# Single-residue changes in a minibinder against an NAD(P)H-dependent oxidoreductase

The target was an NAD(P)H-dependent oxidoreductase from Gammaproteobacteria, possibly a single domain of it: PNFFIDVHAEQQRLREHDVLVLQHPLYMYSCPALLKEWIDRVLSKGFAFGKQSELKGKLWRSVITTGGNHTAYDQRGYNRYPLNEILQPFELSAALCQMHRIEPLVL

The starting design was a 77-residue minibinder: QEERERVARALAEFEEIVAELGGDPPVKVLHVPVDPDDVDELQIKELTPEELVKKYPFSEKDMKILLENARRRRRRR

Co-folded model of the target and the binder:
Amino acid sequence: PNFFIDVHAEQQRLREHDVLVLQHPLYMYSCPALLKEWIDRVLSKGFAFGKQSELKGKLWRSVITTGGNHTAYDQRGYNRYPLNEILQPFELSAALCQMHRIEPLVL
Amino acid sequence: QEERERVARALAEFEEIVAELGGDPPVKVLHVPVDPDDVDELQIKELTPEELVKKYPFSEKDMKILLENARRRRRRR
């Protein structure tokens, strides 16, 4: 990837913020690889969960971009499952970090 | 229409809290967007509280949670 992740700098940035908004398209029913790398490396054990939970009480919001095709993600969506079920791994991630998950948004 | 009213009420409360905090924002928002046309770049930036509530609709329930978070920041002061 063309993006270097300074994990400690990103973690300090997160400490200073109250709301995390993750905005991305839904690639393979998840997120693009670079964002996944950011999540995995920055929301690490010992900072975001485990021994320390420094993000506890902060707000988490997923914003999914679809290019305007919202009908694929409603309750009877074309993708077999509604969006809230597809996004369960992110819900669990927010819960692991003891963050409060705001209802996801489809753009 | 209801969304616009929720936003207006939230902005009014944010202004009250900003005044009490001496100008500091009532919530600090980290935005991690991925451009669908360029997924190899993270454009990590801050959003103001105004940008947050205007750009991303909140249900009434979630708006109350956001405002409670802002009030908690005031109390930490």

All structures and binding outcomes described here were computed, not measured. The site centered on the target strand running from V19 to H24, which paired with the binder's first strand. On one side lay helices bearing target R13, L14, L34, L35 and W38; on the other lay target L59, R61, V63, I102 and L105.

Each round made one change to the parent, the best design so far, and only improvements were carried forward.

Round 1. L66I altered a leucine in the binder's third helix that grazed target V19 and L59. When it came to this change, predicted binding got far worse. No reliable binding pose emerged. Isoleucine branches nearer the backbone and may have disturbed the helix or its packing; the faint target contacts alone did not explain the loss.

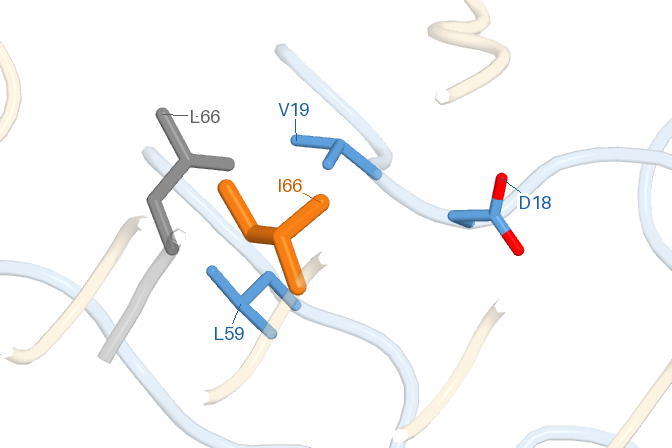
L66I near target D18, V19 and L59, with the old side chain in gray, the new one in orange and target residues in blue. In every panel, a dashed line is a polar contact in that particular model; the text follows the consensus of the predictions, so the two can differ.

Round 2. F58A removed a ring in a binder loop that rested against target I102. Relative to the parent, it seemed to leave modelled complex formation about the same, and it was not kept. The alanine only brushed target R61, while binder N69 gained a hydrogen bond to the backbone of target G57. Gains and losses elsewhere may have balanced, and the ring appeared dispensable.

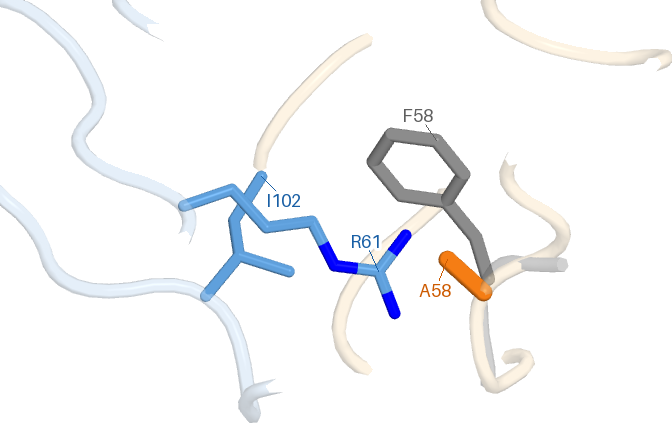
F58A with target R61 and I102.

Round 3. I44K placed a charge in the binder's second strand, where isoleucine had lain against target R13 and W38. Should the binder carry it, affinity was predicted to fall sharply. The lysine formed a salt bridge with target E10 and still touched R13, but both it and binder V32 lost target W38. The bridge probably did not repay the cost of putting a charge beside this hydrophobic patch.

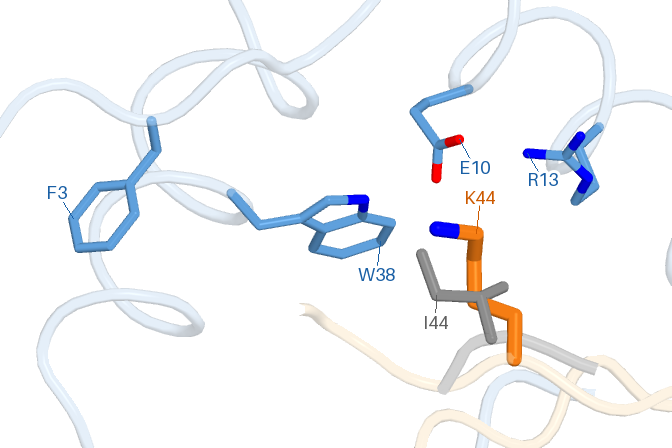
I44K with target F3, E10, R13 and W38.

Round 4. P57A replaced a binder loop proline that contacted target L105 and hydrogen-bonded through its backbone to target R61. After the change, the modelled binder held the target far more loosely than the parent did. Alanine made only glancing contact with either residue. The rigid proline likely held this loop in position against the target's sheet.

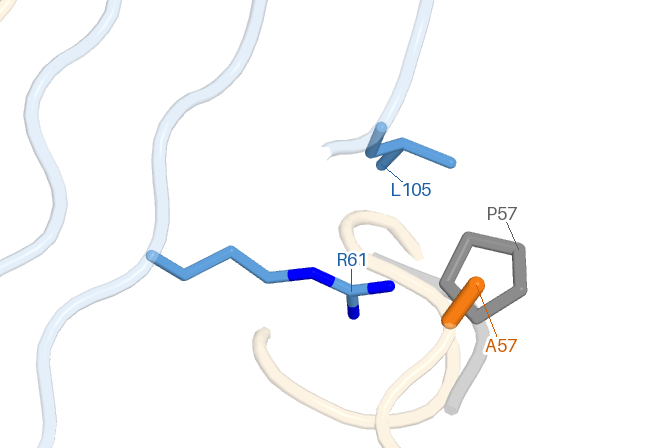
P57A with target R61 and L105.

Round 5. E46M exchanged a glutamate in the binder's second strand that touched and hydrogen-bonded to target H17. When it was introduced, computed binding declined steeply. The complex could not be modelled with confidence. Methionine has similar reach but no carboxylate, suggesting that this position needed more than bulk.

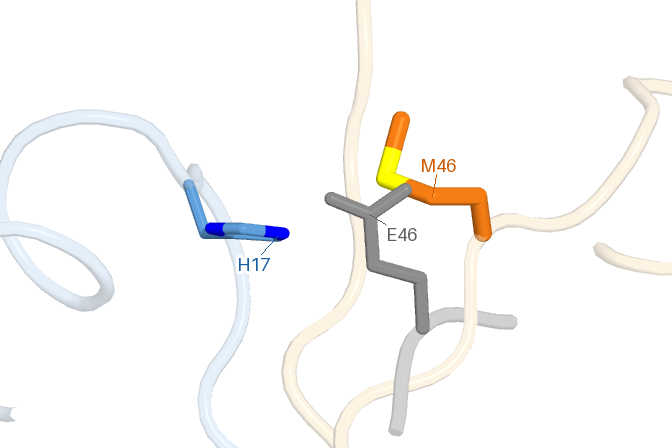
E46M beside target H17.

Round 6. L30D replaced a leucine in the binder's first strand that nestled among target R13, L14, H17 and L20, its backbone paired with target V19 and V21. Introducing it greatly lowered predicted affinity. No dependable pose was found. Burying a short, charged side chain in this largely nonpolar pocket would probably have cost it water without supplying adequate partners.

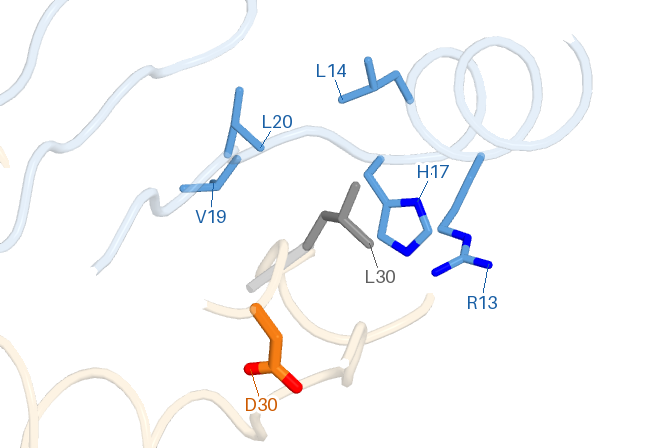
L30D, laid onto the parent's pose, with target R13, L14, H17, V19 and L20.

Round 7. E41Y put an aromatic ring at a binder loop position that skimmed target L34. With this change, predicted binding got much worse. Tyrosine touched L34 just as lightly, and the contacts offered no explanation.

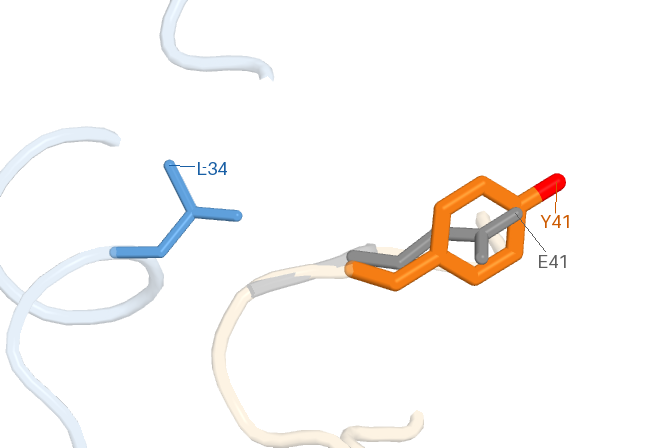
E41Y beside target L34.

Round 8. P36E replaced a binder loop proline that sat against target P25. Relative to the parent, it seemed to disfavor complex formation in the model. The glutamate left P25 and scarcely reached target Y27. A compact nonpolar contact was lost, and the loop may also have become more flexible.

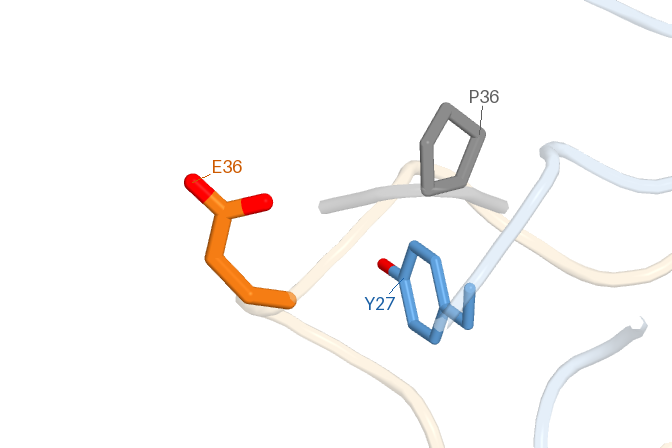
P36E near target Y27, with the parent laid onto the new pose.

Round 9. S59R enlarged a binder loop serine that lightly touched target E103. Were the binder to carry it, affinity was expected to fall a long way. No trustworthy pose resulted, despite the opposite charge nearby. Serines often cap the start of a helix, so the change may have unsettled the binder's third helix.

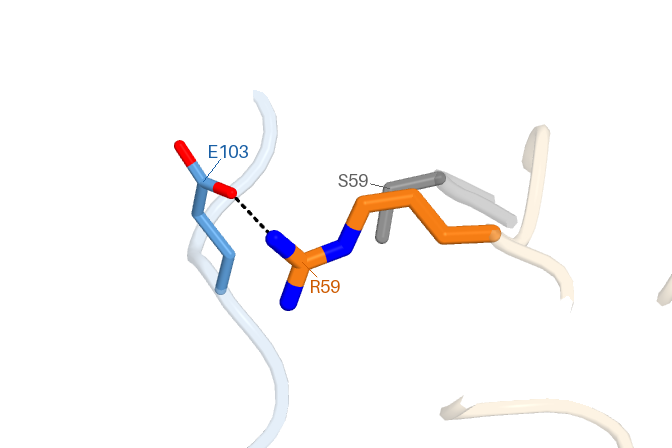
S59R beside target E103.

Round 10. I44Q substituted a neutral polar residue for the binder isoleucine lying against target R13 and W38. Afterward, the binder was predicted to grip the target far more loosely than the parent did. Glutamine hydrogen-bonded to target E10 but gave up both packing contacts. As with lysine, a polar link to E10 appeared a poor substitute for a hydrophobic side chain.

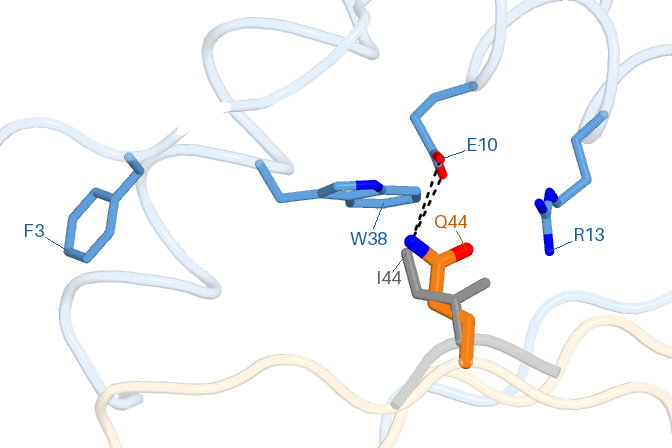
I44Q with target F3, E10, R13 and W38.

Round 11. L30K put lysine where the binder's leucine had met target R13, L14, H17 and L20. When it entered the parent, modelled binding declined severely. The strands stayed paired, and lysine reached target W38 and formed a salt bridge with target E10. However, its charge lay near that of R13, and binder I44 lost its packing. Together with L30D, this suggested that the pocket suited neither charge.

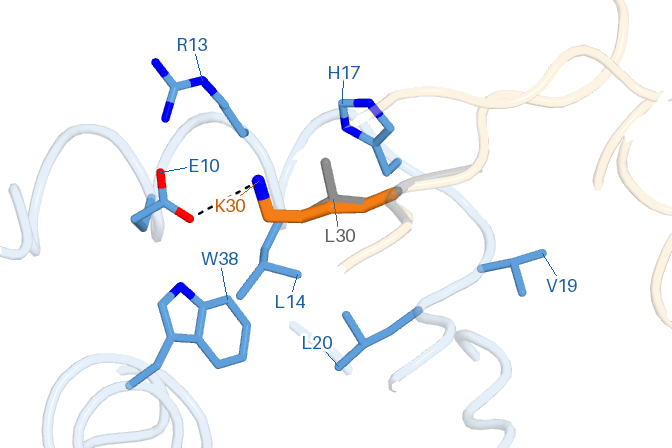
L30K with target E10, R13, L14, H17, L20 and W38.

Round 12. D62L replaced an aspartate in the binder's third helix that contacted target I102 and hydrogen-bonded to the backbone of target E103, close to that residue's negative charge. Introducing leucine sharply lowered computed affinity. The binder could not be placed reliably. The hydrogen bond may have been worth more than relief from charge repulsion.

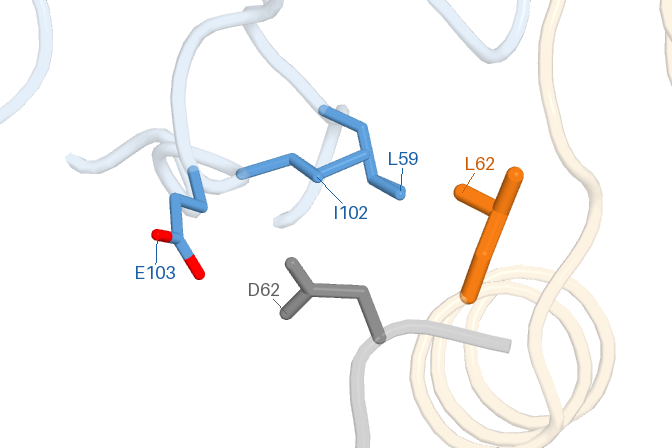
D62L with target L59, I102 and E103.

Round 13. D62I put isoleucine in place of the same aspartate, beside target I102 and E103. When it came to this change, predicted binding got far worse. Isoleucine settled against target L59 and I102, but its side chain could not hydrogen-bond to E103. Both variants implied that nonpolar bulk could not replace the aspartate's polar role.

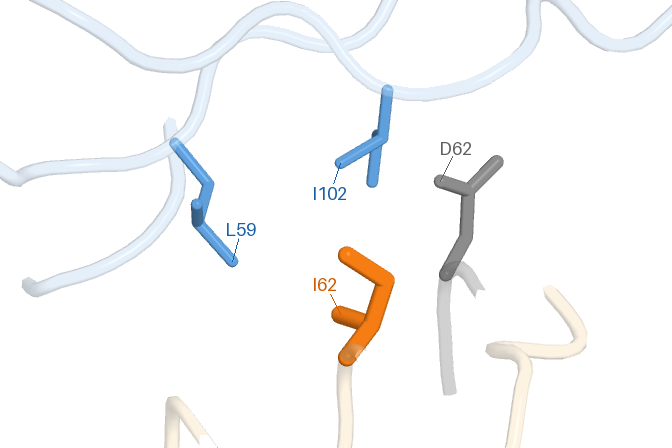
D62I with target L59 and I102, the parent laid onto the new pose.

Round 14. E46R reversed the charge of the binder glutamate bonded to target H17. Compared with the parent, it seemed to strongly disfavor modelled complex formation. Arginine lost H17 and lay near the positive target R13, which binder I44 no longer contacted. Repulsion probably contributed, although the result with neutral methionine suggested that losing glutamate was itself costly.

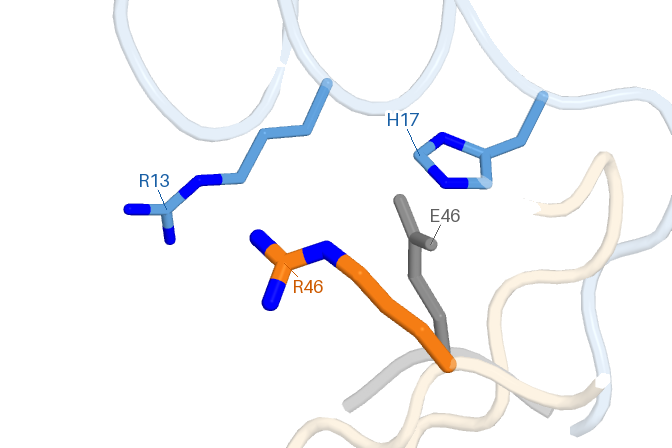
E46R with target R13 and H17.

Round 15. D40Q lengthened and neutralized a binder loop residue in faint contact with target N2, F3 and L34. Should the binder carry it, affinity was predicted to drop steeply. No convincing pose was obtained, and the original light contacts did not reveal why. The starting design remained the parent.

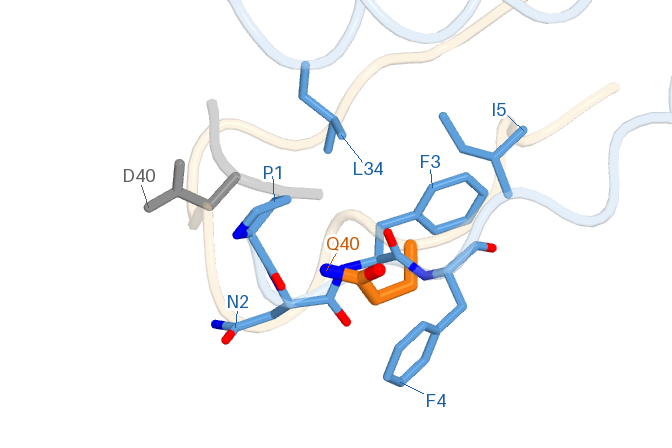
D40Q, laid onto the parent's pose, with target P1 through I5 and L34.

Round 16. P33A replaced a proline in the binder's first strand that just reached target Q23. After the change, the binder was predicted to hold the target more tightly, and it became the new parent. Alanine packed against Q23, and the backbone of binder P36 gained a hydrogen bond to target Y27, although binder V34, I44 and Y56 lost contact with target L35, W38 and V21, respectively. Proline fits strands poorly, so its removal may have eased the pairing.

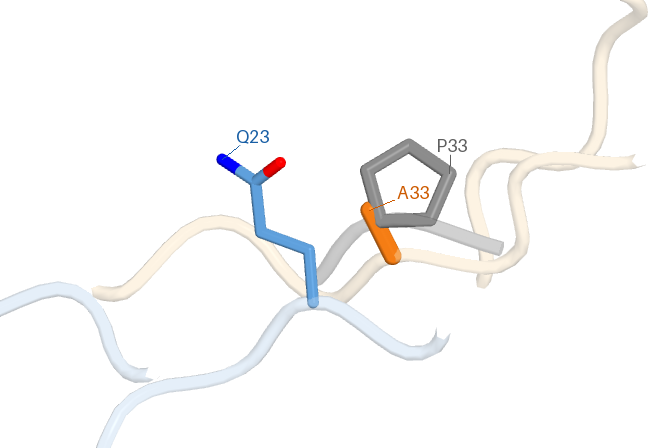
P33A beside target Q23.

Round 17. D40G, made in the parent carrying P33A, removed a loop side chain that grazed target L34. When it was introduced, computed binding improved, and the change was kept. Glycine also only grazed L34; binder Y56 regained target V21, while binder R76 lost its salt bridge to target D18. Glutamine had fared badly here, albeit in the earlier parent, so backbone freedom seemed a likelier explanation than charge removal alone.

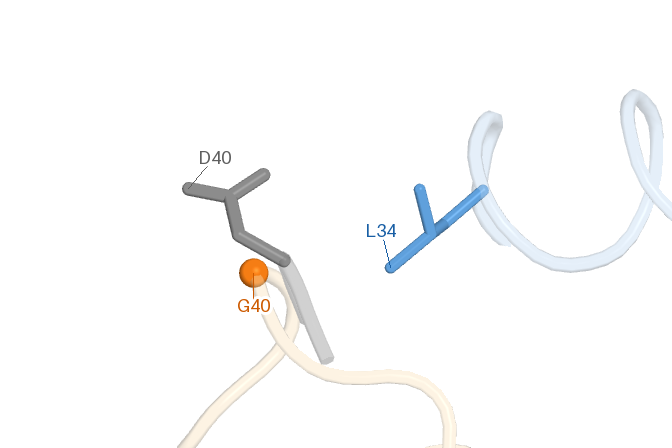
D40G beside target L34.

Round 18. R75A shortened an arginine in the binder's third helix that had no lasting contact with the target. Introducing it kept predicted affinity about level, and the parent was retained. Alanine did not engage the target either, consistent with a position outside the interface.

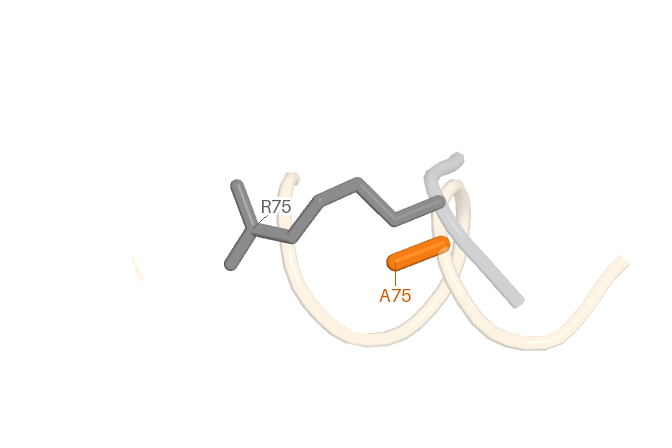
R75A, with no target residue near enough to be drawn.

Round 19. Y56H replaced a binder loop tyrosine that lay across target V21, V63 and L105 and hydrogen-bonded to target Q23 and, through its backbone, R61. After this change, the modelled binder held on far more loosely than the parent did. Histidine preserved only the backbone bond and the V63 contact. Its smaller, more polar ring probably could neither cover the patch nor reach Q23.

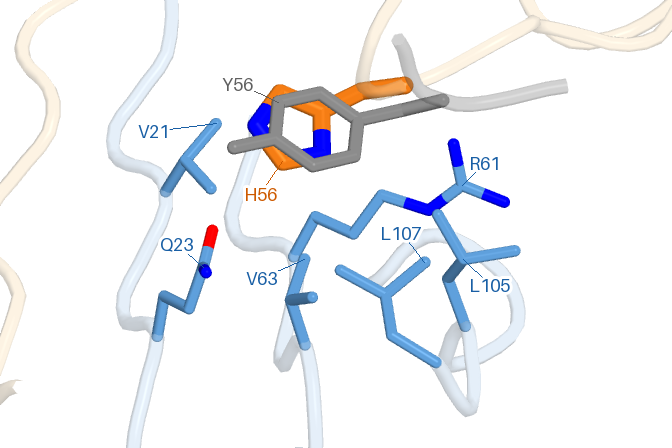
Y56H with target V21, Q23, R61, V63, L105 and L107.

The best design carried P33A and D40G, had a confidently modelled interface, and was predicted to bind far better than the starting design: QEERERVARALAEFEEIVAELGGDPPVKVLHVAVDPDDVGELQIKELTPEELVKKYPFSEKDMKILLENARRRRRRR

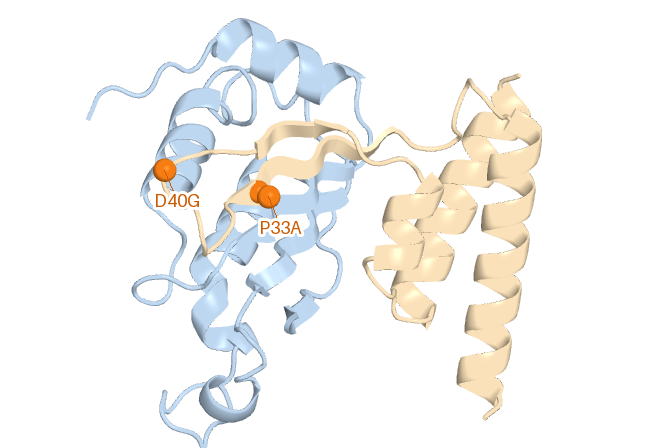
The final complex, with the target in pale blue, the binder in pale orange and the changed residues as orange spheres.

For this target, the predictions favored a binder strand, K28 to V34, paired along the backbone of target D18 to Q23, with alanine preferred over proline at binder position 33. Toward the target's helices, they favored hydrophobic side chains at binder L30 and I44, with V32 and L42 also packing there, and glutamate at position 46 beside target H17. On the other side, they favored the large ring of binder Y56, the rigid P57, and D62 bonded to the backbone of target E103. In the binder loop after the paired strand, proline was preferred at 36 and glycine at 40, while binder F58 and R75 elsewhere tolerated alanine.

The predictions disfavored trading hydrophobic packing for polar links to target E10, placing positive charge near target R13, and making binder E46 or D62 nonpolar. They also argued against treating light contact as freedom to substitute, since larger residues at binder positions 40, 41 and 59, and even isoleucine for L66, all greatly weakened predicted binding.